A binder for this site on a Citrobacter LuxR family transcriptional regulator has to cover hydrophobic side chains that lie among acidic residues and exposed backbone groups. Burying the oily surface is generally favorable, but polar groups that lose their water need new partners.

The target sequence is: MSSSVPRKMFNADGCSRCPVDDVNLFESEPDITRQTAVWPETNPLFIDSIYHLINRNTKMPEGVLFVDFSRDNIAYFIDEDWMVSLKKTRMRIVLVIDSFMKPIAQYWYARYPDIALLPVTSEGITTFLHNLDRILDGENIVLNGVTAVTENEILVLRKQIAGKSIRTMAFILNCSLKNVYNYHYSLCKKLGNLPNLKKLFINHFHHYY

The starting design, a 70-residue minibinder with three helices, is: MPEGRPVTRAEYDEAARIYRRLRAKERRNGGRLPPAERRELDRAREILLRYHPQRGSEFVSLYYALTLGA

A model of the two together, with the target as the first chain:
């Protein structure tokens, strides 16, 4: 039985570690470090923000896992492996969601309604903290004006990130090339009105060439 | 040029490595850090703060509010 993260969906480096093993338990006060975690650990400013959030709120409920559900981390969120792995922690999963990622967050909420959605809001820190308090009290936050991506759109996104051709996508989805183009178009409109999915593709050596 | 020149992924990765290391050291030392390392940490933070808005990230405003707000 292999790990819950499919190593071949990203590249060997990105898929080789189980998300549970990457869960960052904070080193601050002992009570806080046992009660709160952050995943993934790709953005140290996000990690620091959560540290400050925890230190300002000494009554943070036990077992909260904050997920950096950001555009830069999109490759982590295109299959079920991350969710399966994070569920093994038995922590309360709270997605901290930028606006770009809202349609994908909505897709996962429909499948796992016990997760919490915490949008980063342009309305400022007071609204963010109020929404967090509501989540900790057992309420759900609704993402306004968001149309979830569909199963086929997630599959197109996954295959695009894996570098698959349109022909390969049509074969895998058992549909026409035209249907694949329609899924691609719909997905791009939902994801910040992107001109095409190649704008998500990040090449570490060629990002700004 | 600084406000117009994009941060590369390689520059980001190095800044993130430095930031993680020096922040961990600062936490172990009760919030203290030698002045040279403080400057290095601040330079790394500036790079991180420039990179994320280039990617369309809204997170930077949250970071500022949580860490730099009164």
């Amino acid at each position: 039985m292999s790990s819950s993260v499919p190593r071949k969906m990203f590249n060997a480096d990105g898929c080789s570690r189980c998300p549970v093993d990457d869960v960052n338990l904070f080193e601050s006060e002992p009570d806080i470090t046992r009660q709160t975690a952050v995943w993934p650990e790709t953005n140290p400013l996000f990690i620091d923000s959560i540290y400050h959030l925890i230190n300002r709120n000494t009554k943070m409920p036990e077992g909260v896992l904050f997920v950096d559900f950001s555009r830069d981390n999109i490759a982590y969120f295109i299959d079920e492996d991350w969710m399966v792995s994070l569920k093994k922690t038995r922590m309360r999963i709270v997605l901290v969601i930028d606006s770009f990622m809202k349609p994908i967050a909505q897709y996962w909420y429909a499948r796992y309604p016990d997760i919490a959605l915490l949008p980063v809001t342009s309305e400022g820190i007071t609204t963010f903290l109020h929404n967090l308090d509501r989540i900790l009290d057992g309420e759900n936050i609704v993402l306004n004006g968001v149309t979830a991506v569909t199963e086929n759109e997630i599959l197109v996104l996954r295959k695009q990130i894996a570098g698959k051709s349109i022909r390969t996508m049509a074969f895998i989805l058992n549909c026409s090339l035209k249907n694949v183009y329609n899924y691609h178009y719909s997905l791009c409109k939902k994801l910040g009105n992107l001109p095409n999915l190649k704008k998500l593709f990040i090449n570490h050596f060629h990002h700004y060439y | 040029m600084p406000e117009g020149r994009p941060v590369t992924r390689a520059e980001y990765d190095e800044a993130a490595r430095i930031y993680r290391r020096l922040r961990a050291k600062e936490r172990r030392n009760g919030g203290r850090l030698p002045p040279a390392e403080r400057r290095e940490l601040d330079r790394a933070r500036e790079i991180l703060l420039r990179y994320h808005p280039q990617r369309g990230s809204e997170f930077v405003s949250l970071y500022y509010a949580l860490t730099l707000g009164a």

All structures and binding effects described here come from computation, not measurement. Each variant is compared with the parent sequence, meaning the best design so far, and all mutations are in the binder.

The first variant combines R55->L in helix 2 with E58->L in helix 3. R55 forms a salt bridge with target D72, and E58 hydrogen-bonds to the side chain and backbone of target S99. Predicted affinity decreases. In a shifted pose, L55 only grazes target D72 and L58 rests against target V120. The new hydrophobic contact probably cannot repay the lost polar bonds, though the two effects cannot be separated.

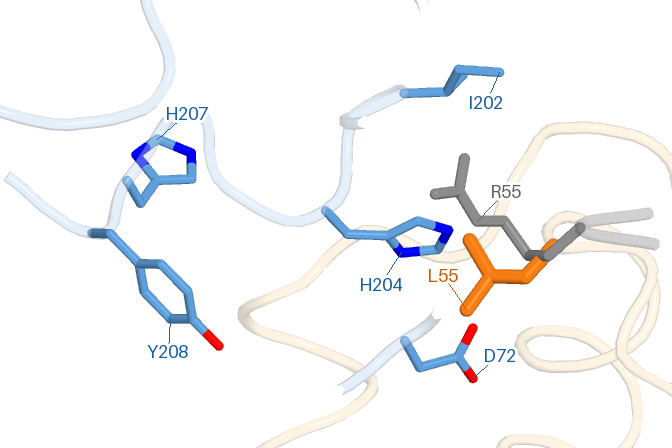
R55->L is shown with the old side chain in gray, the new one in orange, and target residues, including D72 and H204, in blue. Throughout, dashed lines are the polar contacts of just the one model drawn; the discussion ignores those that don't recur across predictions.

R20->I replaces a helix 1 arginine that hydrogen-bonds to the backbone of target E41 and T42 and lies against target P44. The result is a predicted loss. Isoleucine hardly reaches these residues, and binder Y12 also loses its hydrogen bond to target T42 as the pose moves. This loop seems to need a long side chain that donates hydrogen bonds.

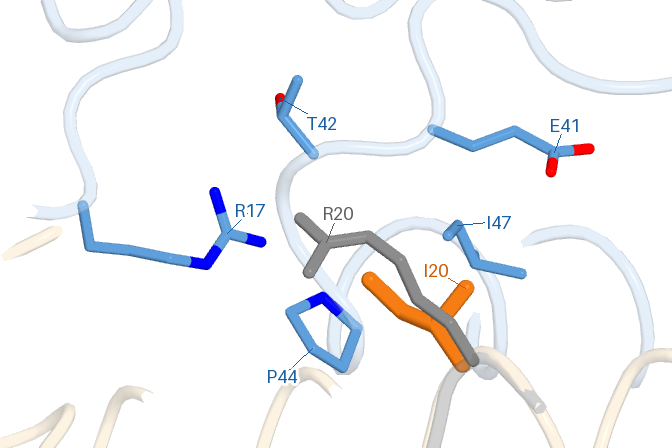
R20->I appears near target E41, T42 and P44, with the old binder laid onto the new pose.

R55->T shortens the arginine that pairs with target D72. Predicted affinity is essentially unchanged, and the parent sequence stays. Threonine hydrogen-bonds to the same aspartate, which suggests that a neutral polar contact can stand in for this salt bridge.

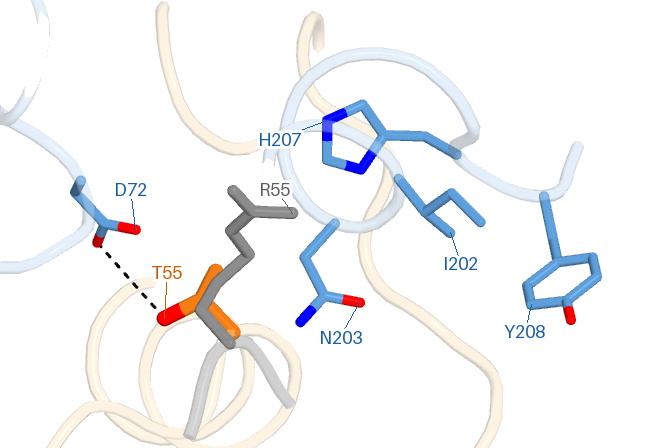
R55->T is shown with target D72, I202 and N203.

Two helix 1 mutations come together in Y19->I and R27->Q. Y19 touches target P44 and L45 and hydrogen-bonds to target D48, while R27 forms a salt bridge with that aspartate and leans on target Y51. The pair gives a predicted loss. I19 still touches target D48, and Q27 meets target Q35 and Y51. Depriving the aspartate of two polar partners is a plausible cause.

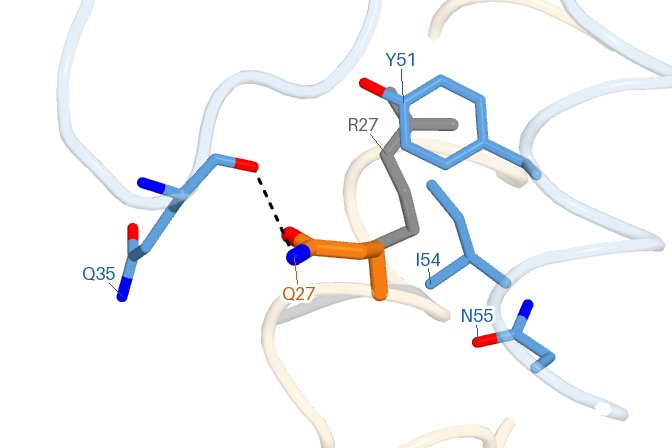
R27->Q appears near target Q35 and Y51, with the old binder laid onto the new pose.

The next variant joins R20->E, at the arginine that bonds to the target's loop backbone, with L48->I, at a helix 2 leucine touching target L45. Predicted affinity decreases. I48 contacts target P44 and L45, while E20 loses the backbone bonds and brings a negative charge near target E41. Lost bonds and repulsion are likely contributors, although L48->I is not tested alone.

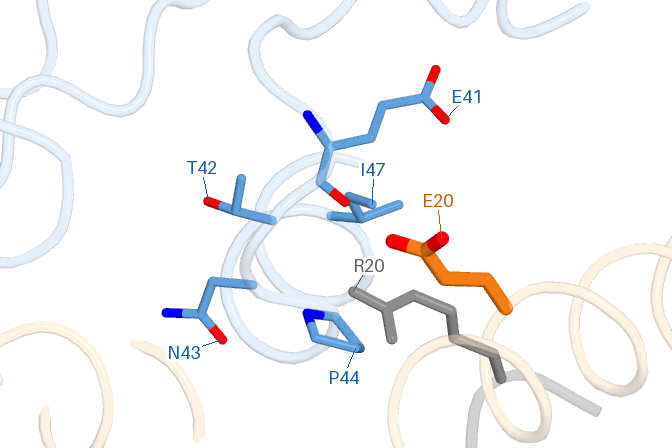
R20->E is shown beside target E41, T42, N43 and P44.

R23->H alters a helix 1 salt bridge partner of target D48, and its companion T67->Q alters a helix 3 residue touching target H52. The predicted loss is large. No reliable binding arrangement emerges, so there are no new contacts to explain the result or assign it to either mutation.

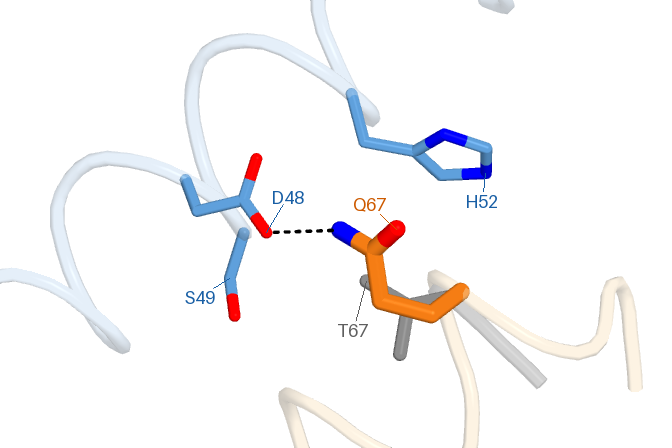
T67->Q is shown with target D48, S49 and H52.

In helix 3, F59->L and Y63->R replace two aromatic residues. Both touch target L45, and F59 also meets target F46 and S49. Predicted affinity decreases sharply, and the complex cannot be modelled with confidence. Shrinking one side chain and charging another beside a hydrophobic patch could be costly, but that is an inference from chemistry alone.

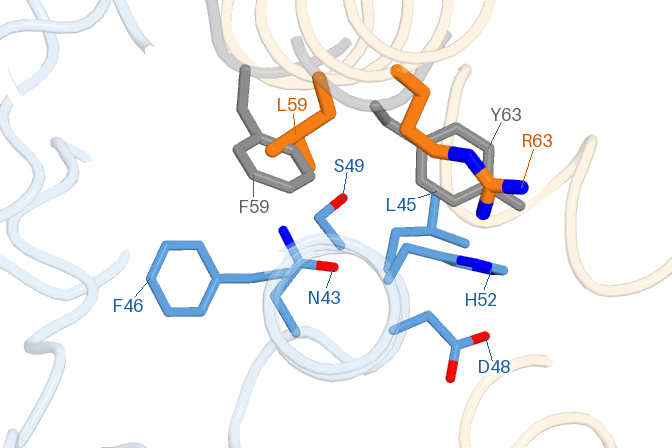
F59->L and Y63->R appear near target L45, F46 and S49, with the variant laid onto the earlier design's pose.

Y63->V with T67->Y removes the ring beside target L45 and adds one beside target H52. This exchange brings a predicted loss. V63 touches target S49 and L53, and Y67 hydrogen-bonds to target H52, but the binder moves and its own H52 loses a hydrogen bond to target N43. The rearrangement may cost more than the new contacts supply.

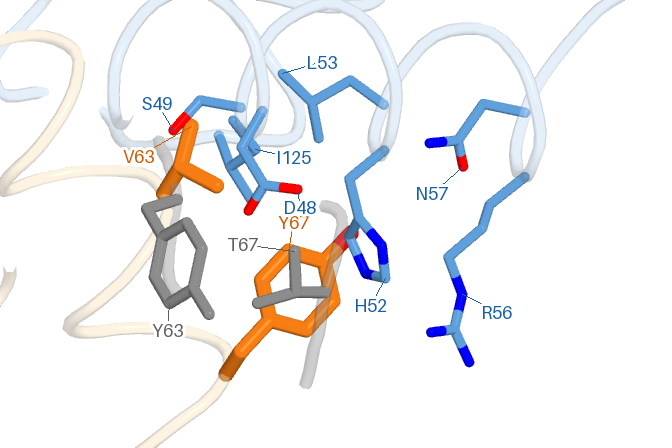
Y63->V and T67->Y are shown with target S49, H52 and L53.

T67->I changes only the threonine lying against target H52. Predicted affinity increases, and this variant becomes the parent sequence. Isoleucine keeps that contact and also reaches target D48 and S49. In the adjusted pose, binder F59 leaves target L45 for target S70, V96 and I97. A somewhat larger, nonpolar side chain with threonine's branching probably fits the target helix better, and the resettled F59 may help.

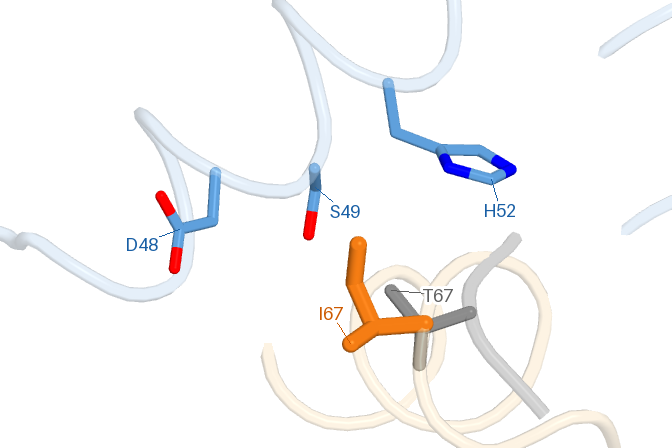
T67->I is shown beside target D48, S49 and H52.

On this background, V7->E changes a loop residue with no steady target contact, and I67->Y changes the residue spanning target D48, S49 and H52. A large predicted loss follows. E7 merely brushes target H206, and Y67 retains only a faint contact with target D48. Tyrosine may be too bulky here, although both variants that place it at binder position 67 carry a second mutation.

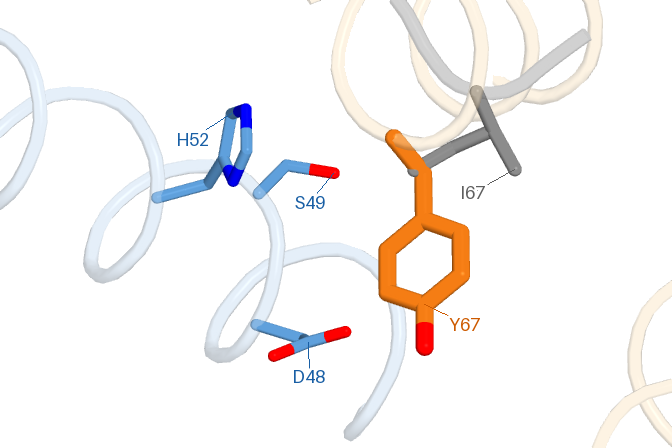
I67->Y is shown beside target D48, S49 and H52.

P53->A, at a helix 2 position without steady target contact, is paired with Y63->F, at the ring touching target L45. The predicted gain is large, and both mutations join I67 in the parent sequence. F63 contacts target F46 as well as L45, and the pose shifts so that binder R55 hydrogen-bonds to target H204. Removing the hydroxyl may suit the hydrophobic patch, while A53, still without a steady contact, may relax helix 2 by replacing proline. Neither mutation can be credited alone.

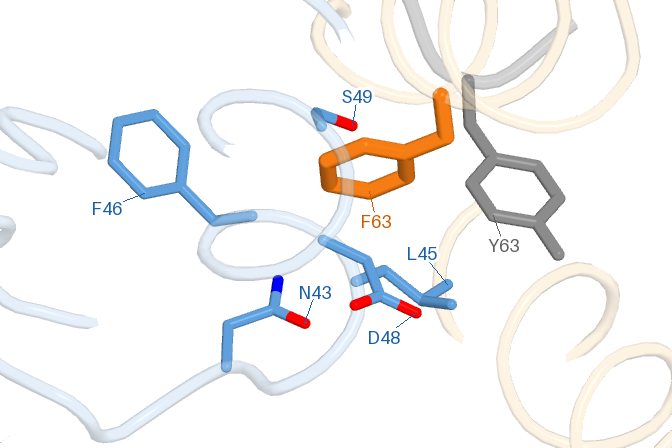
Y63->F is shown with target N43, L45 and F46.

Next come T8->I and R55->N. In this parent sequence, loop residue T8 touches target Y208, while R55 pairs with target D72 and hydrogen-bonds to target N203 and H204. Predicted affinity holds about level, and neither mutation is kept. I8 has no steady contact, and N55 only rests against target N203. The contacts do not explain why losing these bonds costs so little.

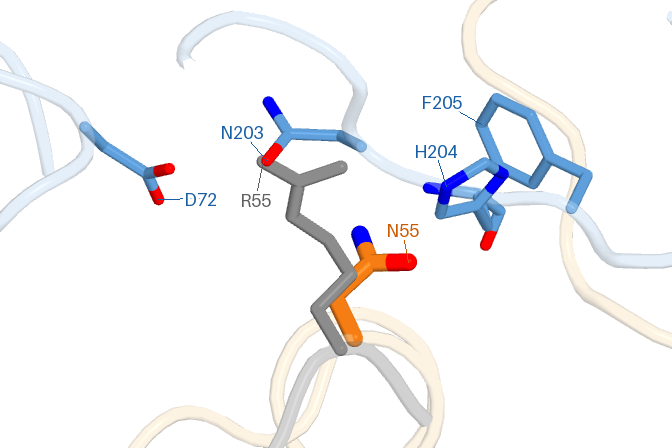
R55->N is shown with target D72, N203 and H204.

R45->Q removes the charge from a helix 2 residue that just skims target L45. There is no appreciable predicted change, so the parent sequence stands. Glutamine makes no lasting target contact, consistent with a position at the edge of the interface.

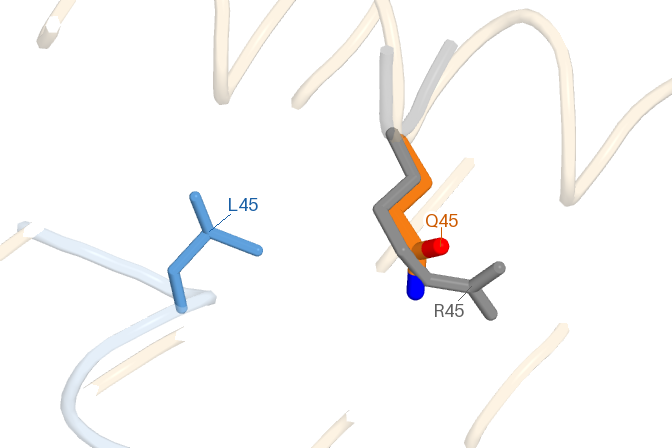
Binder mutation R45->Q is shown with target L45.

Y51->F removes the hydroxyl from a helix 2 tyrosine that hydrogen-bonds to the backbone of target H204. Alongside it, F59->L replaces the ring nestled among target F46, S70, V96, I97, D98 and V120. Predicted affinity decreases greatly. L59 retains only target F46 and V120, F51 loses the backbone bond, and binder R55 loses hydrogen bonds to target N203 and H204. An underfilled pocket and a loosened polar edge could both contribute.

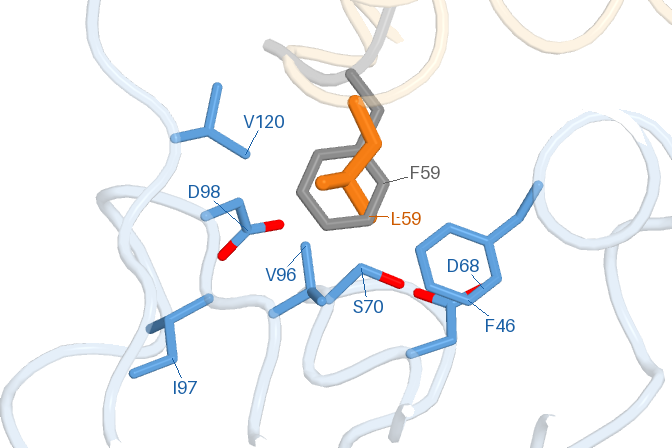
F59->L is shown among target F46, S70, V96, I97 and V120.

Another variant combines R55->L, at the partner of target D72, N203 and H204, with L66->K, at a helix 3 leucine touching target S49, L53 and I125. The outcome is a large predicted loss. L55 touches target D72 and N203 without polar bonds, K66 keeps only target I125, and binder L62 and F63 lose target F128 and L45, respectively. Since binder position 55 tolerates threonine and asparagine, a charge among hydrophobic neighbors at position 66 is the likelier cause, but L55 may share the cost.

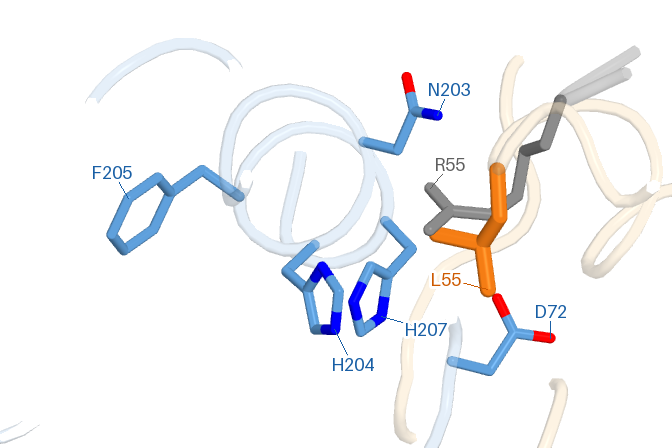
R55->L is shown with target D72, N203 and H204.

The best design overall carries P53->A, Y63->F and T67->I, a large predicted gain over the start. Its sequence is: MPEGRPVTRAEYDEAARIYRRLRAKERRNGGRLPPAERRELDRAREILLRYHAQRGSEFVSLFYALILGA

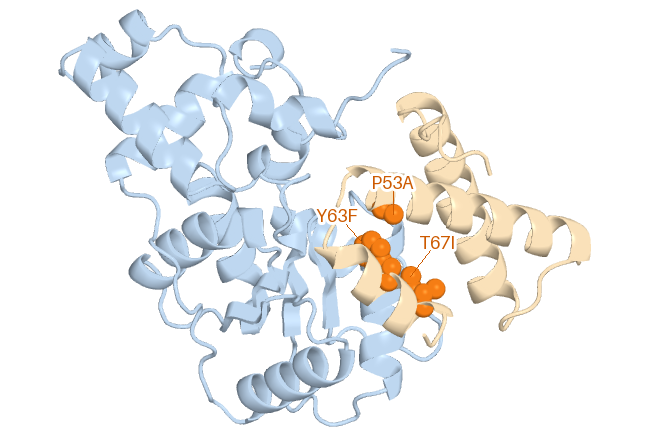
The final complex has the target in pale blue and the binder in pale orange, with side chains that differ from the start as orange spheres.

For this target, the predictions favor a hydrophobic face on binder helix 3. Binder F59 sits by target F46, V96 and V120, binder F63 covers target L45 and F46, and binder L62 and L66 extend the surface toward target F128, I125 and L53. Isoleucine at binder position 67 is the only predicted gain isolated to one mutation, while F63 is favored together with A53.

Around that face, the predictions favor keeping polar partners: binder R20 for the backbone of target E41 and T42, and binder Y19, R23 and R27 for target D48. Binder position 55 accepts smaller polar residues, and position 45 accepts glutamine. The predictions disfavor isoleucine or glutamate at binder position 20, removing the partners of target D48 or S99, leucine at binder position 59, positive charge at 63 or 66, and tyrosine or glutamine at 67. Apart from R20->I, these cautions all rest on paired mutations.